Interviewer: The starting design is an 81-residue minibinder against Bacteroidota LolA, an outer membrane lipoprotein carrier. How does it sit?

Target: MNCNPKEEPSAMRKILLATIAICLLINPMSYAQAQPEADDSENPIVVKFVNQLLKLKTLKAHVETKMDNQQSNVKLNYKGDIEMRGAEYKFKGMGMEVYSNGKERWQYLPKEKEVTVYAVDSADQSPMTHPLAILKNYRQMYKVRFRGERKEKKVTYYDISLYPKDLNAPYSQIHLAILKKDLAPAKITYRGKDGVHYTIEITSFQPDAILSKDFARDPRRIRGVEVVDLR

Starting binder: MKERKKLIILLNKLSKAKTKEEKEKIIDEFLKEHPEEEVEKVLEDESFLQIIAMPPGFGYINKAILVQKHIEKLKEKRKKK

The two are predicted to dock like this:
């Protein structure tokens, strides 16, 4: 229940309206022309990327994330290692461990010997919360734009923009950079309608990795922990 | 951080609220029992923000931003005479 249908209007809606007005002032005749809407959901590179990820039984990645709240000047950096198997994941970094089975999330703070339990809202369609469902249903969920190649310091990327078809989605855009060499994901940008933006750098990506021994543990069962249940 | 648990409970309560008016009422009631300055200190603490930001997206970080915006609005009302 992290979404309220009567939440305040998003900053992205205001930005979109201003952008349209500026473009019309610069070249209004080009906006009067009817043009077919492009959707690259069947682009061969996009399809191959998605299918490669869907074939993975497991993965490991190192991620470095920057959060930028455009409305409050709050900026946050965090990093750590992620392990995934289907809807299950484990994150470890910055003195915390996070576990999920896709239905519940456990945040474990080893120094404090504390576990907090949260429900995972199944209606939340965030890529970070439900990545498997997004991969399986991306054609129905997104308008896809393949932006082509971009070369940066001798590395070539493909850039892919995802726009949710659901106008009530709490974000306006996901941007994905993948490596041309092997189609591994390299960067994900999330633009929240509330003005919160995430940039996730994937600095290491290990398909079909052997997961850690404690990947699926229930941290509530660790001896001596205090459990705070917020489900 | 002694106020961390109390603020996490507030954020959880906000995640279950259905209207903007209900959320504002919940925040106002919380601030009657907890000084704005102490709440702001926790909301600005990087380690607290890292704890509530997992997973990225719509976790409790969005609710923390809502609380911060509400406090700023209250401060602006007091400045305006």
């Amino acid at each position: 229940m992290n979404c309220n249908p009567k939440e305040e209007p998003s900053a992205m809606r205001k930005i979109l309206l201003a952008t349209i007005a500026i473009c019309l002032l610069i070249n209004p005749m080009s906006y009067a022309q009817a043009q077919p809407e492009a959707d690259d959901s069947e682009n061969p590179i996009v399809v191959k990327f998605v299918n490669q990820l869907l074939k993975l039984k497991t993965l490991k990645a190192h991620v470095e994330t920057k959060m930028d709240n455009q409305q409050s000047n709050v900026k946050l950096n965090y990093k750590g290692d992620i392990e995934m198997r289907g809807a299950e994941y484990k994150f470890k970094g910055m003195g915390m461990e996070v576990y999920s089975n896709g239905k519940e999330r456990w945040q474990y703070l080893p120094k404090e010997k504390e576990v907090t339990v949260y429900a995972v809202d199944s209606a939340d369609q965030s890529p970070m919360t439900h990545p498997l469902a997004i991969l399986k249903n991306y054609r129905q969920m997104y308008k896809v734009r393949f932006r082509g190649e971009r070369k940066e310091k001798k590395v070539t990327y493909y850039d892919i923009s995802l726009y949710p078809k659901d106008l009530n989605a709490p974000y306006s855009q996901i941007h994905l950079a993948i490596l041309k060499k092997d189609l591994a994901p390299a960067k994900i940008t999330y633009r929240g309608k509330d003005g919160v933006h995430y940039t996730i750098e994937i600095t290491s990506f290990q398909p079909d990795a052997i997961l850690s021994k404690d990947f699926a543990r229930d941290p509530r069962r660790i001896r001596g922990v205090e459990v705070v249940d917020l489900r | 951080m002694k106020e961390r648990k109390k603020l996490i409970i507030l954020l959880n309560k906000l995640s279950k609220a259905k209207t903007k008016e209900e959320k504002e009422k919940i925040i106002d009631e919380f601030l009657k029992e907890h000084p704005e300055e102490e709440v702001e200190k926790v909301l600005e603490d990087e380690s607290f923000l890292q704890i509530i930001a997992m997973p990225p997206g719509f976790g409790y970080i969005n609710k923390a931003i809502l609380v911060q915006k509400h406090i700023e609005k209250l401060k602006e009302k007091r400045k305006k005479k």

Designer: Helix 4 lies against LolA's strands, with helices 1 and 5 adding contacts. All structures and binding changes here are computed, not measured.

Interviewer: The first mutant carries p.Lys16Glu, p.Thr19Asn and p.Leu49Tyr. Binder Leu49 rests on target Leu76, and binder Lys16 grazes LolA's C-terminus. Is affinity gained or lost?

Designer: It loses predicted affinity. Tyr49 still meets that leucine, but the binder shifts. Either ring bulk or the charge reversal could be responsible.

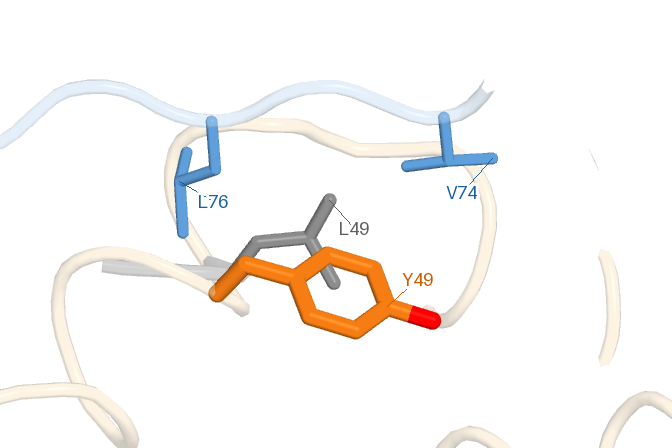
p.Leu49Tyr by target Val74 and Leu76, with the old side chain gray, the new orange and target residues blue. Only one of the repeated predictions is pictured each time, with dashes for its possible hydrogen bonds; the text counts only contacts that most of the models share.

Interviewer: Binder Gln50 touches target Leu76 and Asn77, and binder Phe58 touches target Ser126 and Tyr190. Do p.Gln50Thr and p.Phe58Ala favour binding?

Designer: They are predicted neither to help nor to hurt, so the start remains the template, our running best. Thr50 finds target Tyr78, perhaps offsetting the lost aromatic packing.

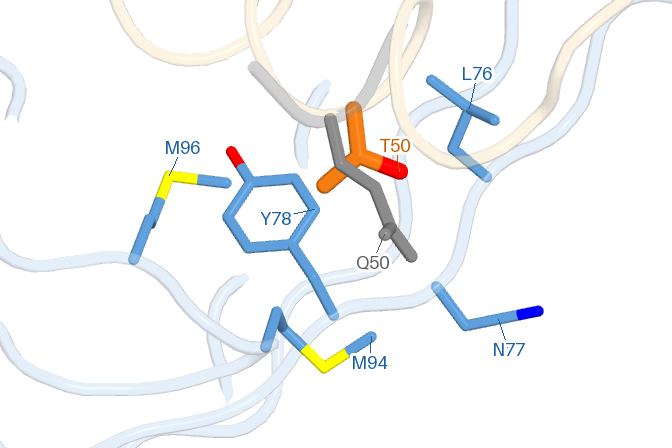
p.Gln50Thr near target Leu76, Asn77 and Tyr78.

Interviewer: In helix 5, Tyr60 leans on target Tyr118, while Gln68 has no steady partner. Are p.Tyr60His and p.Gln68Asn neutral?

Designer: Yes, in the prediction. Histidine keeps the contact, suggesting another flat ring can serve.

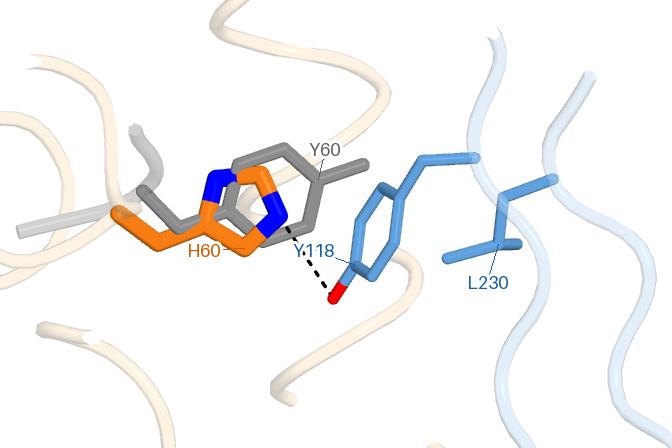
p.Tyr60His beside target Tyr118 and Leu230.

Interviewer: Next come p.Leu49Ala, p.Ile51Leu and p.Lys63Arg. Binder Ile51 touches target Leu109, and its backbone hydrogen-bonds to target Gln107. Tighter, looser or the same?

Designer: Far looser, as modelled, with no reliable placement. Trimming one hydrophobic side chain and reshaping another may unseat helix 4.

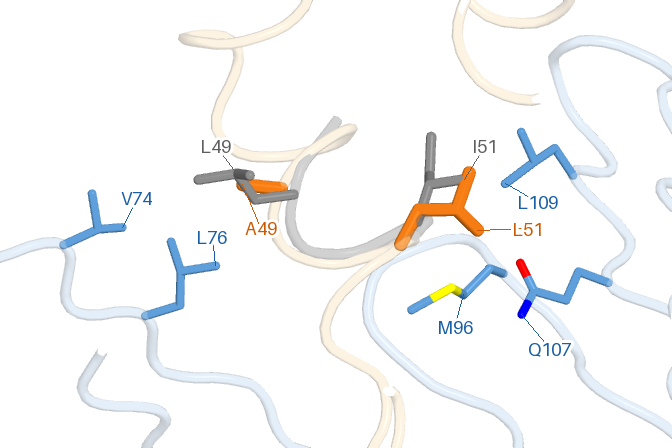
p.Ile51Leu and p.Leu49Ala with target Leu76, Gln107 and Leu109.

Interviewer: Binder Lys18, in a loop, and Lys63, in helix 5, lack lasting target contacts. Is the mutant with p.Lys18Val and p.Lys63Arg worse?

Designer: No, predicted binding is equivalent, and neither new residue engages LolA. That points to positions 49 and 51 in the previous loss.

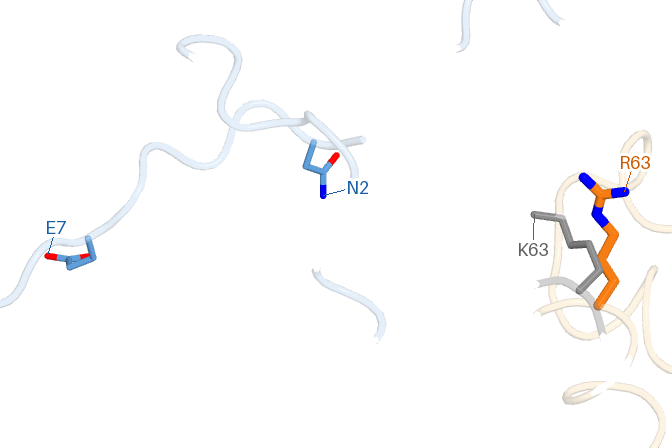
p.Lys63Arg with target Asn2 and Glu7.

Interviewer: Binder Ile65 skims target Asn69 and Val196. Do p.Ile51Ser and p.Ile65His gain or lose affinity?

Designer: They lose computed affinity. Ser51 keeps isoleucine's partners, and His65 meets target Asn69, Gln71 and Asp194. Serine may bury too little hydrophobic surface, though the pose also moves.

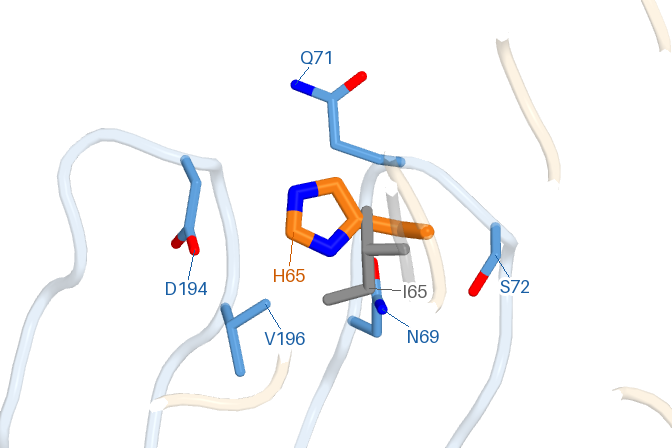
p.Ile65His among target Asn69, Gln71 and Asp194.

Interviewer: Binder Lys5 forms a salt bridge with target Glu226. Do p.Lys5Tyr and p.Leu49Val favour or disfavour binding?

Designer: They disfavour it in the model. Tyr5 hydrogen-bonds to target Glu114 instead, and Val49 falls short of target Leu76. Losing either the charge pair or the packing could matter.

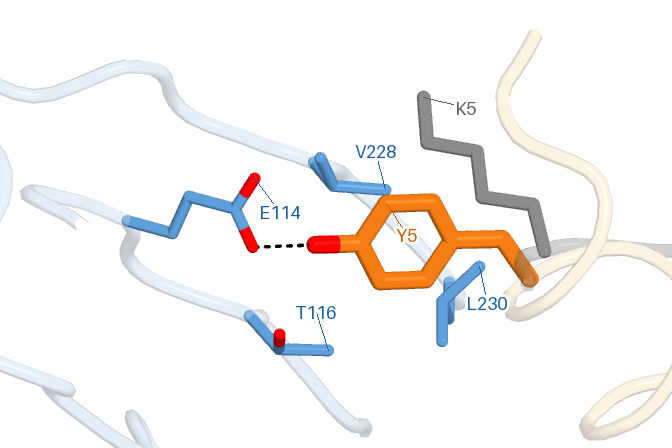
p.Lys5Tyr near target Glu114 and Val228, with the old binder laid onto the new pose.

Interviewer: Binder Lys16 brushes target Leu230 and Arg231, and binder Glu46 brushes target Leu76. Are p.Lys16Glu and p.Glu46Tyr neutral?

Designer: No, they are predicted to be detrimental, leaving the pose uncertain. Such faint contacts don't explain it, though both mutants containing Glu16 fare worse.

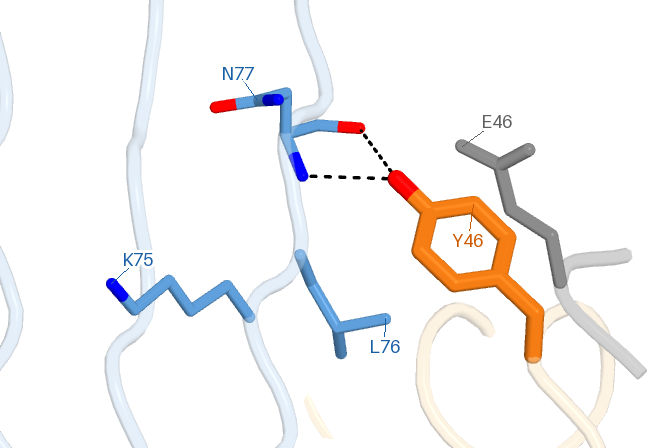
p.Glu46Tyr beside target Lys75, Leu76 and Asn77.

Interviewer: Binder Met54 nestles among target Tyr78, Phe91, Met96 and Val98, and binder Pro56 against target Tyr78 and Met128. Your verdict on p.Met54Ile with p.Pro56Gly?

Designer: Tighter, by prediction, and this becomes the template. Ile54 sits against target Phe91, Met94, Met96 and Val98, while Gly56 takes over residue 54's backbone hydrogen bond to target Arg105. A branched side chain may suit this greasy patch, or glycine may let the backbone settle.

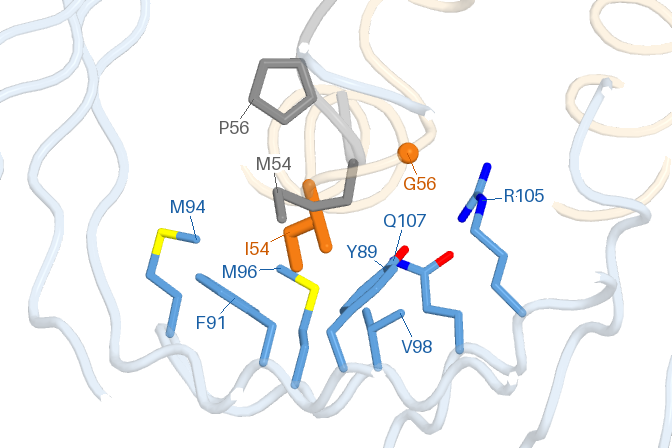
p.Met54Ile and p.Pro56Gly with target Phe91, Met94, Met96, Val98 and Arg105.

Interviewer: Binder Phe58 now contacts target Met128 and Tyr198, and binder Lys69 grazes target Gln71. Do p.Phe58Tyr and p.Lys69Ser make binding worse?

Designer: No, it is computed to be equivalent, so the template stays. Ser69 makes no stable contact, and Tyr58 moves to target Ser126 and Tyr190, possibly an even trade.

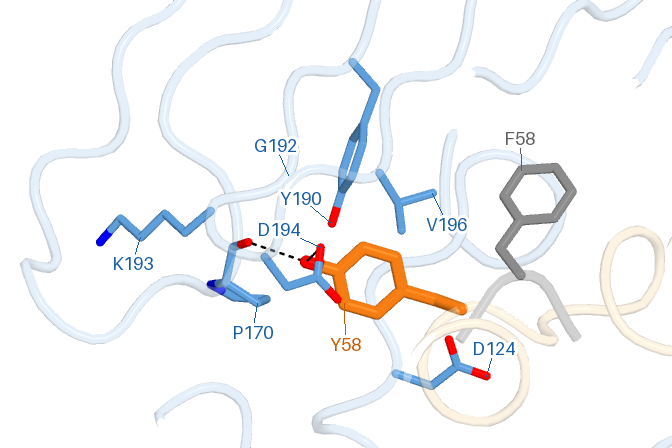
p.Phe58Tyr near target Asp124, Tyr190 and Asp194.

Interviewer: Binder Glu46 only skims target Leu76, and binder Lys63 has no partner. What do p.Glu46Gln and p.Lys63Glu do to affinity?

Designer: The mutant gains predicted affinity, and both substitutions carry forward. Gln46 hydrogen-bonds to the backbone of target Lys75 and Asn77, plausibly because an amide can donate where glutamate cannot. Glu63 stays clear of LolA, but its charge might contribute.

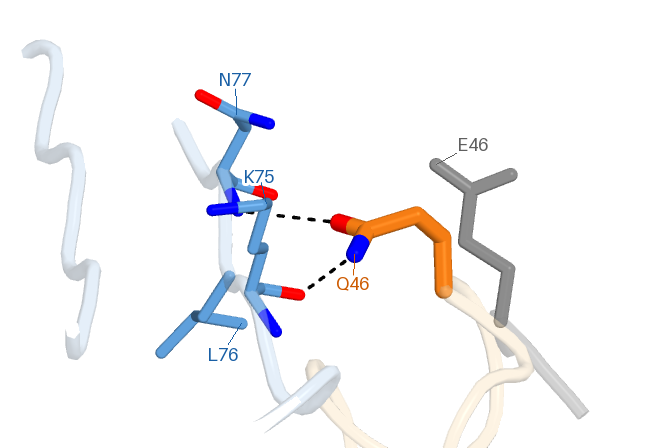
p.Glu46Gln alongside target Lys75, Leu76 and Asn77.

Interviewer: Now p.Gln46Leu replaces that amide, and p.Ile8Pro alters a light contact with target Tyr118 and Leu230. Is binding favoured?

Designer: It is strongly disfavoured in the prediction, with no dependable pose. Proline probably disrupts helix 1, and leucine's side chain cannot hydrogen-bond.

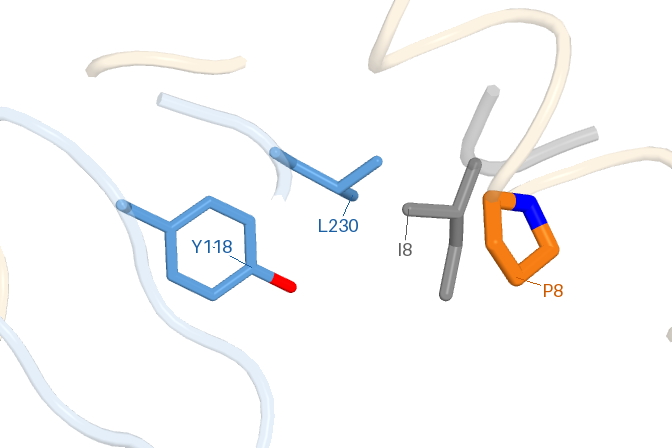
p.Ile8Pro near target Tyr118 and Leu230, with the mutant laid onto the earlier pose.

Interviewer: Binder Leu43 lies off the interface in helix 3, while binder Phe58 touches target Ser126, Met128, Tyr190 and Tyr198. Are p.Leu43Val and p.Phe58Tyr neutral?

Designer: No, modelled binding suffers. Tyr58 merely grazes target Arg105, Asp124 and Thr129. Since tyrosine is tolerated in the earlier mutant, its hydroxyl may suit this pose less, or Val43 may disturb the fold.

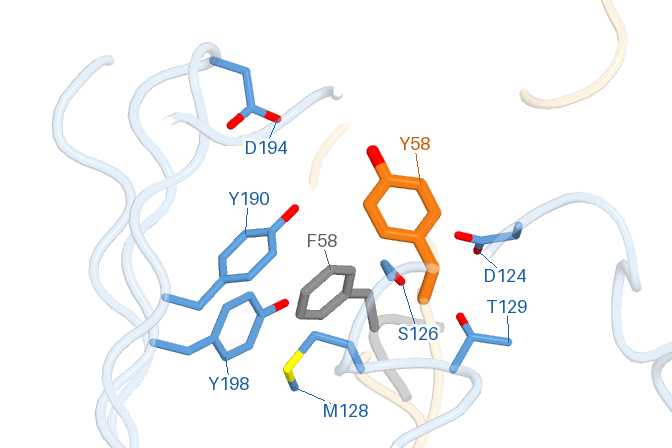
p.Phe58Tyr with target Ser126, Met128, Tyr190 and Tyr198.

Interviewer: Binder Ile51 still rests on target Leu109, and binder Gln68 brushes target Ser72 through Val74. Tighter or looser with p.Ile51Ala and p.Gln68Met?

Designer: Much looser, as computed. Met68 disengages, and Ala51 keeps its backbone bond but loses the leucine contact, suggesting that hydrophobic bulk matters here.

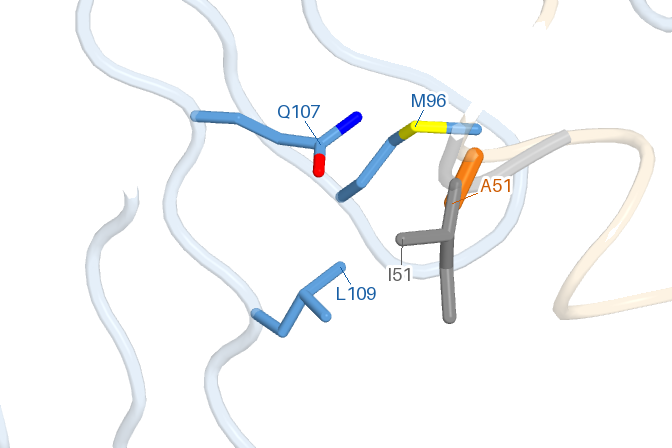
p.Ile51Ala beside target Met96, Gln107 and Leu109.

Interviewer: Binder Pro55 contacts target Tyr78, Tyr89, Phe91 and Met96, and binder Lys69 hydrogen-bonds to target Gln71. Is a mutant with p.Lys18Glu, p.Pro55Gly and p.Lys69Glu worse?

Designer: No, it is predicted to bind better and becomes the template. Gly55's backbone bonds to target Arg105, and binder Ile51 gains target Met96. Neither glutamate makes a steady contact. Backbone freedom may improve the seating, but a charge effect cannot be excluded.

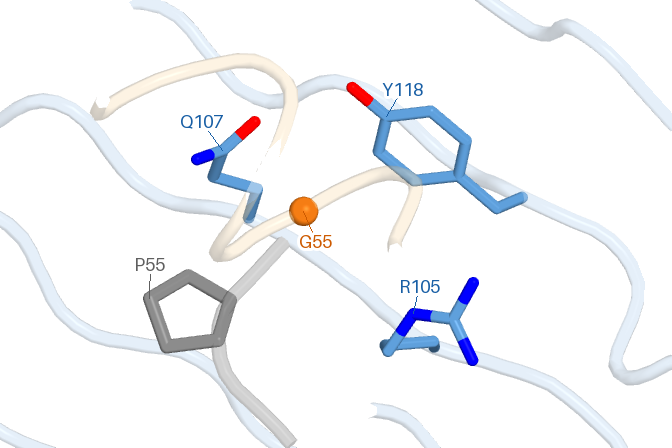
p.Pro55Gly near target Arg105, Gln107 and Tyr118, with the old binder laid onto the new pose.

Interviewer: Which design is best overall?

Designer: That one, with far better predicted binding than the start and a confidently modelled interface. It carries p.Lys18Glu, p.Glu46Gln, p.Met54Ile, p.Pro55Gly, p.Pro56Gly, p.Lys63Glu and p.Lys69Glu.

Final binder: MKERKKLIILLNKLSKAETKEEKEKIIDEFLKEHPEEEVEKVLEDQSFLQIIAIGGGFGYINEAILVQEHIEKLKEKRKKK

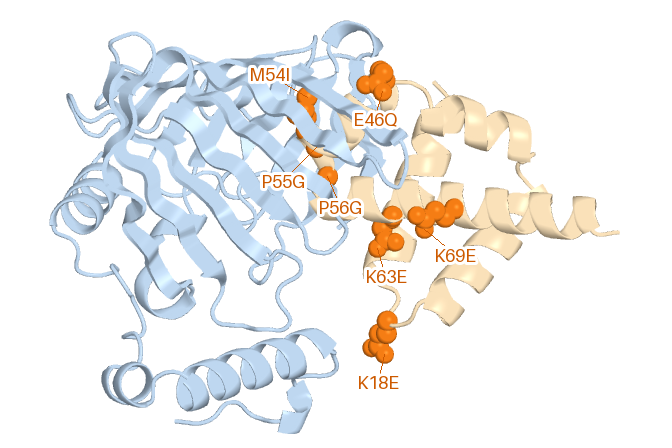
The final complex, with the target pale blue, the binder pale orange and side chains that differ from the start as orange spheres.

Interviewer: What does LolA want from a binder?

Designer: The predictions favour a hydrophobic face on helix 4: Leu49 on target Leu76, Ile51 on target Met96 and Leu109, and Ile54 in the patch around target Phe91. They also favour an amide at 46 for LolA's strand backbone, and glycines at 55 and 56 near target Arg105. On the flanks, binder Arg4 and Lys5 pair with target Glu114 and Glu226, while rings at 58 and 60 add packing, with some latitude.

Mutants that shrink or reshape 49 or 51, remove the charge at 5, or put glutamate at 16 or proline at 8 all fare worse in prediction. Those are the changes to avoid, bearing in mind that each comes with other substitutions.